Mutating a nanobody against a DUF5648 domain

The surface covered by the binder lay on a DUF5648 domain-containing protein from a Betaproteobacteria bacterium. It took in one face of a helix, parts of the strands nearby and the loops around them, and it mixed aromatic and aliphatic side chains with glutamates, arginines and accessible backbone. The binder was a nanobody (VHH) of 113 residues. All structures and binding effects described here were computed, and none was measured.

Target sequence: MEFVETFLGSIFQRTGLFFHAFANQAAAPASALPVCRFYASANVMINSHFYSATQTECQFVANAYPGIWALESAAAFYVLVPDANGVCQGGTIPVHRFFNNRRDANHRYSNDLSVRRAMINRAWVPEGNGANGVVFCSAI

Starting nanobody: EVQLVESGGGVVQPGGSLRLSCVASRITLGIGYMAWYRQTPGNQRDWLATISYWESDNYADSVKGRFTVSRDNAKNTVYLQMNSLRPEDTALYYCRDIMLGYWGQGTLVTVSS

Predicted complex (target, then binder):
Amino acid sequence: MEFVETFLGSIFQRTGLFFHAFANQAAAPASALPVCRFYASANVMINSHFYSATQTECQFVANAYPGIWALESAAAFYVLVPDANGVCQGGTIPVHRFFNNRRDANHRYSNDLSVRRAMINRAWVPEGNGANGVVFCSAI
Amino acid sequence: EVQLVESGGGVVQPGGSLRLSCVASRITLGIGYMAWYRQTPGNQRDWLATISYWESDNYADSVKGRFTVSRDNAKNTVYLQMNSLRPEDTALYYCRDIMLGYWGQGTLVTVSS
């Protein structure tokens, strides 16, 4: 199994979060899904990326937000995903996604439940499957 | 250009319930992040609740446990179920498409005996 240390620049440097993903489909388990990557337009003060392993969400963002999010890749990397209840398979840890509840549309990712609680208390919107809102499953 | 129309406002006694609707029209792709706000005269609009594309939600502390946001993507509609209403919930209620920045015209809720 191949790890991909993220080189996606400002979004990971800004958040300090790293998670493990597969570089391409050949390196990935059959159950891994492609992640679309969008870049926030230059009208925000800080660079921001959006990632999704949900194809219908990727298609919606690409077509609904053309002045806000620019599609950089339909399959930037591959990740394992949780089940419908937000449960990740053994040997992986959940990754949570948060929306800042504003038009500048910043997203943040964390594998830390204490960070998740703090973000919710600051009116960020948690996203993903299950009670804890899981979008990806990261290898350690 | 998206148009948002709120409905379901009215007069209700304290402790009562109302369900507000926000119908989005002139869209081809469905609705994204949708939020409810309220406004009293002379004040800014206060955020109440947001529902994501994934139907995950968050609430302001003042309404958590009493209000529930939900969506029906087939109808391009979001709902605000308001329970245990209080006189301080009296306001003009707005829905918003957060990403596109559109607002509806609002629906009035009055909570009084």

Residues are numbered sequentially along each chain, without an antibody numbering scheme. In the starting model, the nanobody's CDR1 loop reached from the target's helix at Phe60 to its strand residues Phe99, His107 and Glu127. CDR2 met the same helix, along with target Asn101 and the stretch from Ile120 to Gly128, while framework residue Trp47 rested on target Asn101 and Ala123. CDR3 lay among target Tyr65, Phe99 and the loop around Arg103. At each step, a script mutated the best design so far, called the incumbent, and the variant was compared with it. Mutations always refer to the nanobody.

Step 1. Gly30Leu and Ile31Tyr in CDR1 were combined with Leu100Asp in CDR3. The old residues at 30 and 31 had only grazed target Phe60, whereas Leu100 had packed against target Tyr65 and hydrogen-bonded through its backbone to target Arg103. The variant came out far behind in the prediction, and no reliable binding arrangement was found. Added bulk in CDR1 or a carboxylate beside an aromatic ring could have been responsible, but the effects could not be separated.

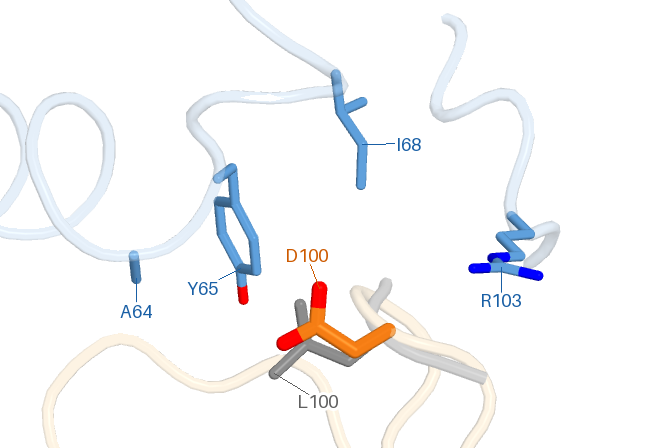
Leu100Asp near target Ala64, Tyr65, Ile68 and Arg103, with the variant laid onto the earlier pose; in the close-ups the old side chain is gray, the new one orange and the target's residues blue. These views use one predicted model apiece and draw its polar contacts as dashes; some don't hold up in repeat predictions, and the text doesn't count them.

Step 2. Tyr33His altered a CDR1 residue that had packed against target Phe99 and Glu127 and formed hydrogen bonds with target His107 and Glu127. Computed binding went down sharply. His33 bonded to target Glu57 instead, the nanobody shifted, and its Trp47 and Thr50 lost hold of target Asn101. Histidine is aromatic and can form hydrogen bonds, but it was probably too short to reach the partners of the tyrosine hydroxyl.

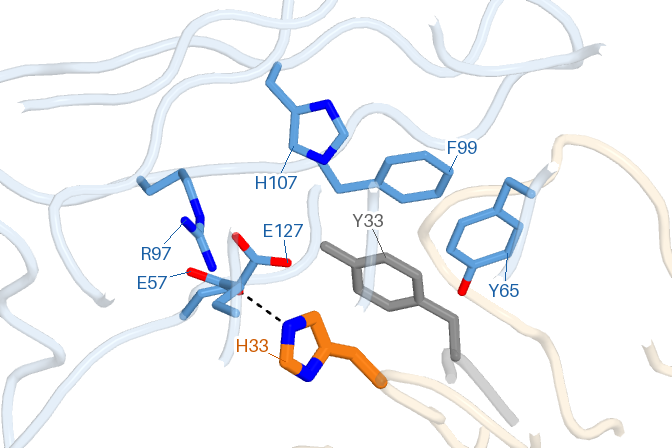
Tyr33His with target Glu57, Tyr65, Arg97, Phe99, His107 and Glu127.

Step 3. Leu29Glu, Ser52Ala and Leu100Ile changed one residue in each CDR. Leu29 had lain against target Phe60, Asn63 and Ala64, Ser52 had brushed target Val125 and Glu127, and Leu100 still had its contacts with target Tyr65 and Arg103. In the prediction, this design fell behind. Glu29 kept the leucine's partners, Ala52 had no consistent contact, and Ile100 packed on target Tyr65 and Ile68 without the backbone bond. The nanobody moved, bringing its Tyr37 and Trp47 onto target Val125 but costing Tyr33 its hydrogen bonds and its packing on target Phe99. That exchange was presumably a poor one, though it could not be traced to any one mutation.

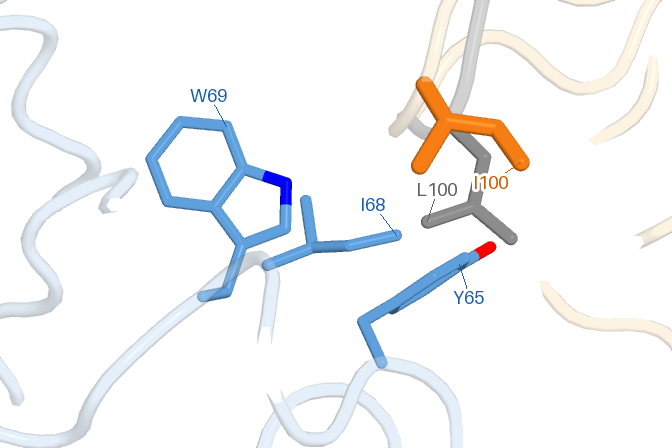
Leu100Ile with target Tyr65, Ile68 and Trp69, the old binder laid onto the new pose.

Step 4. Tyr33Ile replaced the ring that sat against target Phe99 and bonded to target His107 and Glu127. Computed binding dropped steeply, and the nanobody could not be placed with confidence. Isoleucine is hydrophobic but has neither a flat ring nor a polar tip. Together with step 2, this suggested that the site called for tyrosine's combination of length, ring and hydroxyl.

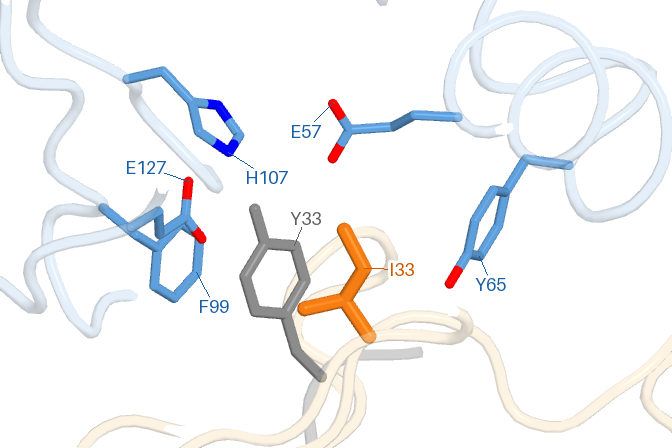
Tyr33Ile with target Glu57, Tyr65, Phe99, His107 and Glu127.

Step 5. Gly32Asp and Tyr33Asn in CDR1 were accompanied by Asp57Trp in CDR2. Gly32 had made only glancing contact with target Phe60 and Tyr65, as had Asp57 with target Val125 and Pro126, while Tyr33 had engaged target Phe99, His107 and Glu127. The prediction put the variant far behind and yielded no trustworthy pose. Losing the tyrosine may have been enough, given steps 2 and 4, although the other mutations could have contributed.

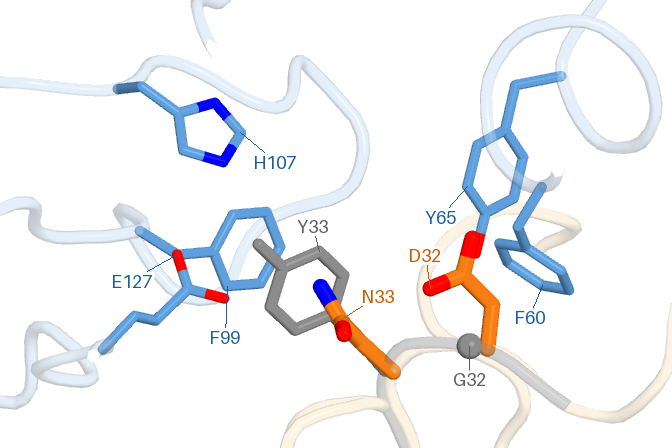
Tyr33Asn and Gly32Asp near target Phe60, Tyr65, Phe99, His107 and Glu127, with the variant laid onto the earlier pose.

Step 6. Ser56Tyr enlarged a CDR2 residue that had hydrogen-bonded to the backbone of target Pro126. Computed binding went up, and the variant became the incumbent. Tyr56 gave up that bond and packed against target Glu127 and Gly128. Elsewhere, the nanobody's Trp54 gained contact with target Phe60 and its Leu100 lost contact with target Tyr65. Glycine leaves the backbone exposed for a flat ring to lie on, and that packing was probably worth more than the serine's hydrogen bond, which water could replace.

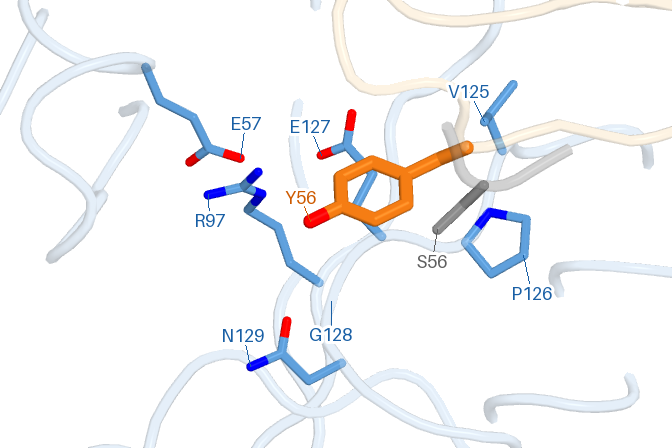
Ser56Tyr with target Glu57, Arg97 and Val125 through Asn129.

Step 7. Gly32Tyr, Trp54Val and Ile98Thr were introduced together. In the incumbent, Gly32 lightly touched target Phe60 and Tyr65, Trp54 covered target Glu57 and Phe60, and Ile98 in CDR3 packed against target Phe99, Asn101 and Arg102. The result came out well behind in the prediction. In a shifted pose, Tyr32 bonded to target Glu57 and Arg97 and packed along the helix, and Thr98 stayed on target Phe99 while bonding to His107 and Glu127. Val54 found no lasting partner, however, and Tyr33 lost its usual bonds and its packing on target Phe99. The new polar contacts apparently did not make up for those displaced.

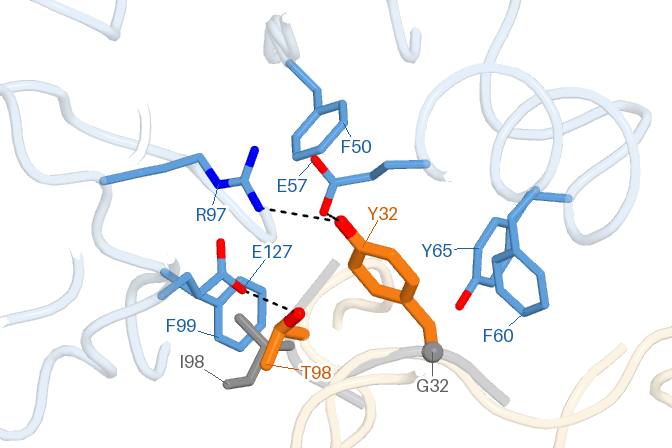
Ile98Thr and Gly32Tyr with target Phe50, Glu57, Phe60, Tyr65, Arg97, Phe99 and Glu127, the old binder laid onto the new pose.

Step 8. Ser52Arg, Tyr53Lys and Ile98Glu each introduced a charge. Ser52 had skimmed target Glu127, Tyr53 had rested on target Phe60, and Ile98 had lain against target Phe99, Asn101 and Arg102. Computed binding went down by a wide margin. Arg52 formed a salt bridge with target Glu127 but also approached target Arg97, Glu98 came close to target Glu127, and Lys53 made no steady contact. The pose changed, and Tyr33 moved over to target Phe50 and Glu57. Since the target carried both charges close together here, repulsion may have offset the salt bridge, on top of the lost aromatic packing.

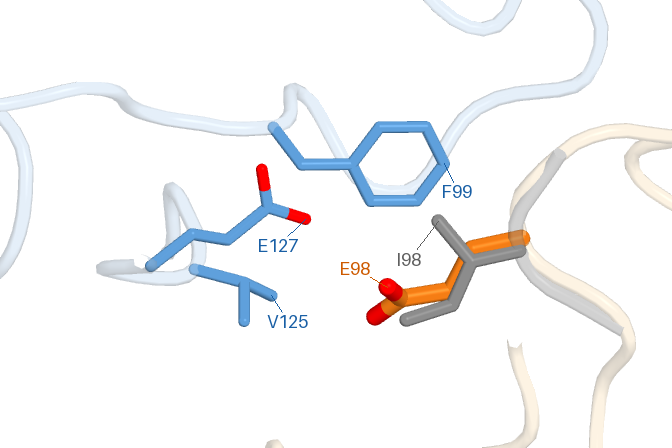
Ile98Glu with target Phe99, Val125 and Glu127, the old binder laid onto the new pose.

Step 9. Thr50His changed a CDR2 residue that had hydrogen-bonded to target Asn101 and packed against both it and target Val125. This mutation alone left the design far behind in the prediction, without a dependable pose. Threonine offers a hydroxyl and a methyl group in a small volume, a natural match for an amide next to a valine. The imidazole ring was probably too large for the space.

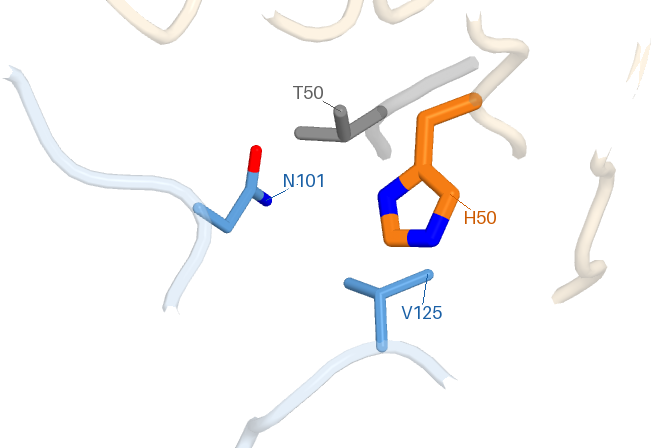
Thr50His with target Asn101 and Val125.

Step 10. Leu29Phe and Gly32Leu in CDR1 were joined by Met99Ile in CDR3. In the incumbent, Leu29 packed only on target Asn63, Gly32 hardly reached target Phe60 and Tyr65, and Met99 lay among target Tyr65, Trp69, Phe99 and Ala105. The variant came out ahead in the prediction and took over as incumbent. Phe29 spread across target Phe60, Asn63 and Ala64. Leu32 packed against target Phe60, Tyr65 and Trp69, and its backbone bonded to Tyr65, while Ile99 kept just Tyr65 and Ala105. Fuller hydrophobic coverage of this aromatic patch was a plausible cause, but none of these mutations was tested alone.

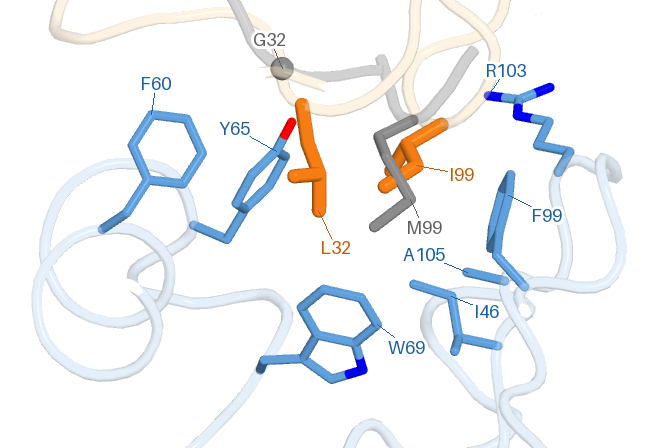
Met99Ile and Gly32Leu with target Ile46, Phe60, Tyr65, Trp69, Phe99, Arg103 and Ala105.

Step 11. Ser52Asn lengthened a CDR2 side chain that had only just reached target Glu127. Computed binding fell a long way. Asn52 nevertheless formed a hydrogen bond with that glutamate, and the only other change noted was that the nanobody's Ile99 traded target Ala105 for Ile68. These contacts did not explain so large a loss.

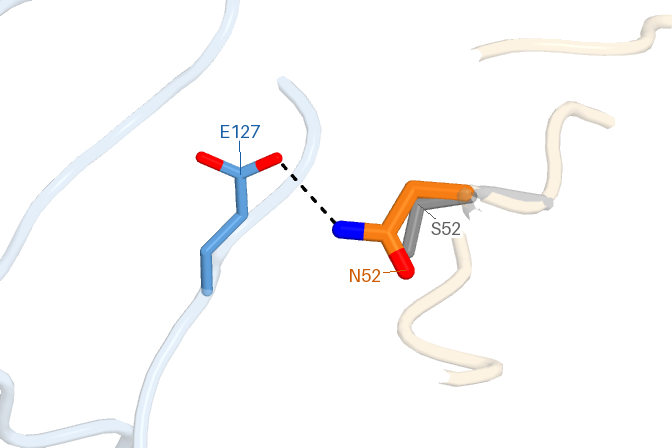
Ser52Asn with target Glu127.

Step 12. Gly30Gln added a side chain in CDR1 where glycine had faintly touched target Phe60, Ala64 and Tyr65. The prediction placed it behind the incumbent. Gln30 packed on target Phe60 and made a backbone hydrogen bond to target Tyr65, but its neighbor Phe29 left target Phe60 and Asn63 for Tyr65. Glycine may have allowed the loop a shape that seated the phenylalanine better.

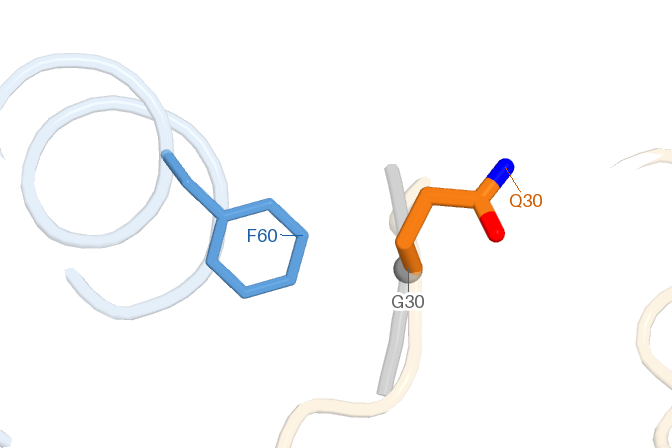
Gly30Gln with target Phe60.

Step 13. Leu32Tyr, Tyr56Pro and Ile98His were made at once. Leu32 had nestled against target Phe60, Tyr65 and Trp69, Tyr56 against target Glu127 and Gly128, and Ile98 against target Phe99, Asn101 and Arg102. Computed binding went down heavily, and no convincing complex emerged. Packing had been put at risk in every CDR, and proline could also have distorted the CDR2 backbone, so the cause remained open.

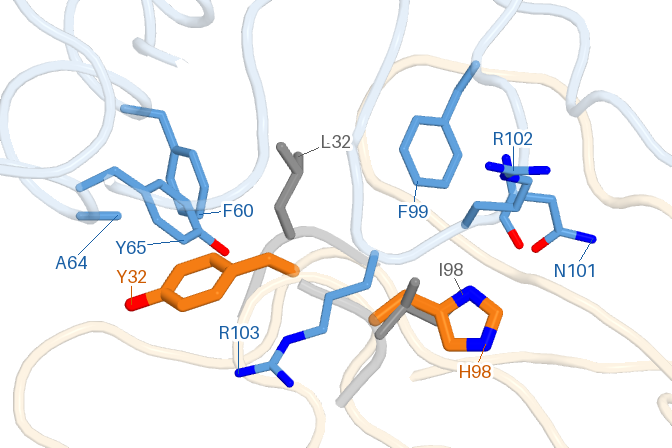
Leu32Tyr and Ile98His near target Phe60, Ala64, Tyr65, Phe99 and Asn101 through Arg103, with the variant laid onto the earlier pose.

Step 14. Gly30Val was combined with Thr50Ser and Trp54Lys. Gly30 had sat at the edge of target Phe60, Ala64 and Tyr65, Thr50 had bonded to target Asn101 and touched target Val125, and Trp54 had lain over target Glu57 and Phe60. This variant finished far behind in the prediction, with its placement uncertain. Valine restricts the backbone, serine lacks threonine's methyl group, and lysine cannot supply an indole's broad face even if it might pair with a glutamate. Any of these could have mattered.

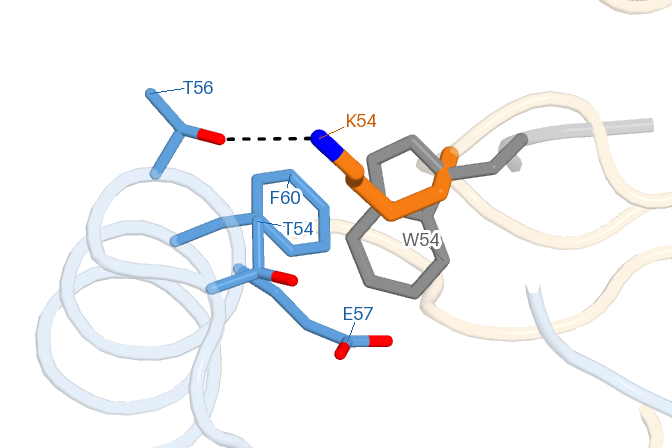
Trp54Lys with target Thr54, Thr56, Glu57 and Phe60.

Step 15. Phe29Ser, Tyr53Pro and Ile98His again touched each CDR. Phe29 had covered target Phe60, Asn63 and Ala64, Tyr53 had also leaned on Phe60, and Ile98 had packed against target Phe99, Asn101 and Arg102. Computed binding went down greatly, and the model settled on no credible pose. Stripping aromatic rings from around target Phe60 was a likely contributor, though the proline or the histidine may have been as costly.

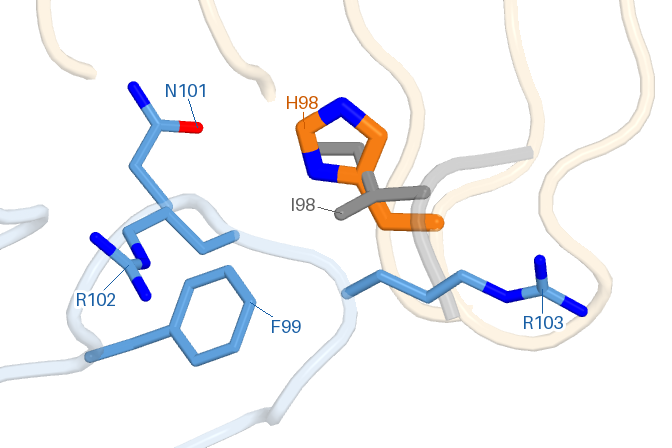
Ile98His near target Phe99, Asn101, Arg102 and Arg103, with the variant laid onto the earlier pose.

The best design overall was the incumbent from step 10, which carried Ser56Tyr together with Leu29Phe, Gly32Leu and Met99Ile. It came out far ahead of the starting nanobody in the prediction, and its interface was modelled with confidence.

Final nanobody: EVQLVESGGGVVQPGGSLRLSCVASRITFGILYMAWYRQTPGNQRDWLATISYWEYDNYADSVKGRFTVSRDNAKNTVYLQMNSLRPEDTALYYCRDIILGYWGQGTLVTVSS

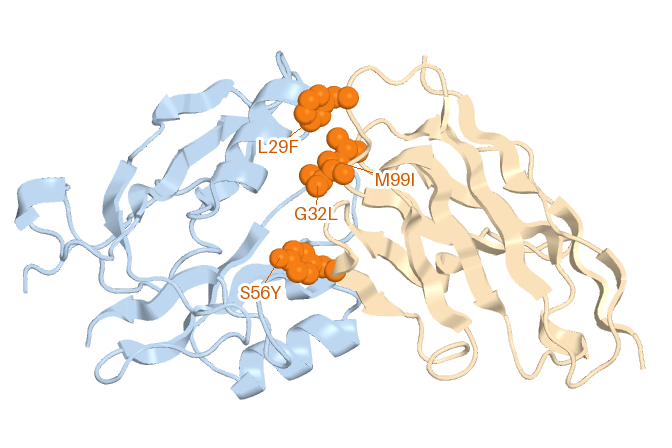
The whole final complex, with the target in pale blue, the nanobody in pale orange and the side chains that differ from the start as orange spheres.

On this target, the predictions favored hydrophobic coverage around a few well-placed hydrogen bonds. Nanobody position 33 needed tyrosine, with its ring on target Phe99 and hydrogen bonds to target His107 and Glu127. Position 50 suited a compact threonine between target Asn101 and Val125, and position 56 did better with a tyrosine over target Glu127 and Gly128 than with serine. The target's Phe60, Tyr65 and Trp69 were best served by the nanobody's Phe29, Leu32 and Ile99 as a set, alongside Tyr53 and Trp54. Ile98 supplied nonpolar packing on target Phe99, although it was only ever changed with other residues. Trp47, Asn58 and the Leu100 backbone completed the interface, but the first two were never varied.

The predictions disfavored replacing Tyr33, putting a bulky ring at position 50, and enlarging Gly30 or Ser52. Combinations that removed the rings around target Phe60, introduced prolines into CDR2 or placed charges near target Arg97 and Glu127 also fared poorly. Above all, they favored keeping the established pose: new hydrogen bonds, and even a salt bridge, did not rescue any variant in which Tyr33 left its place.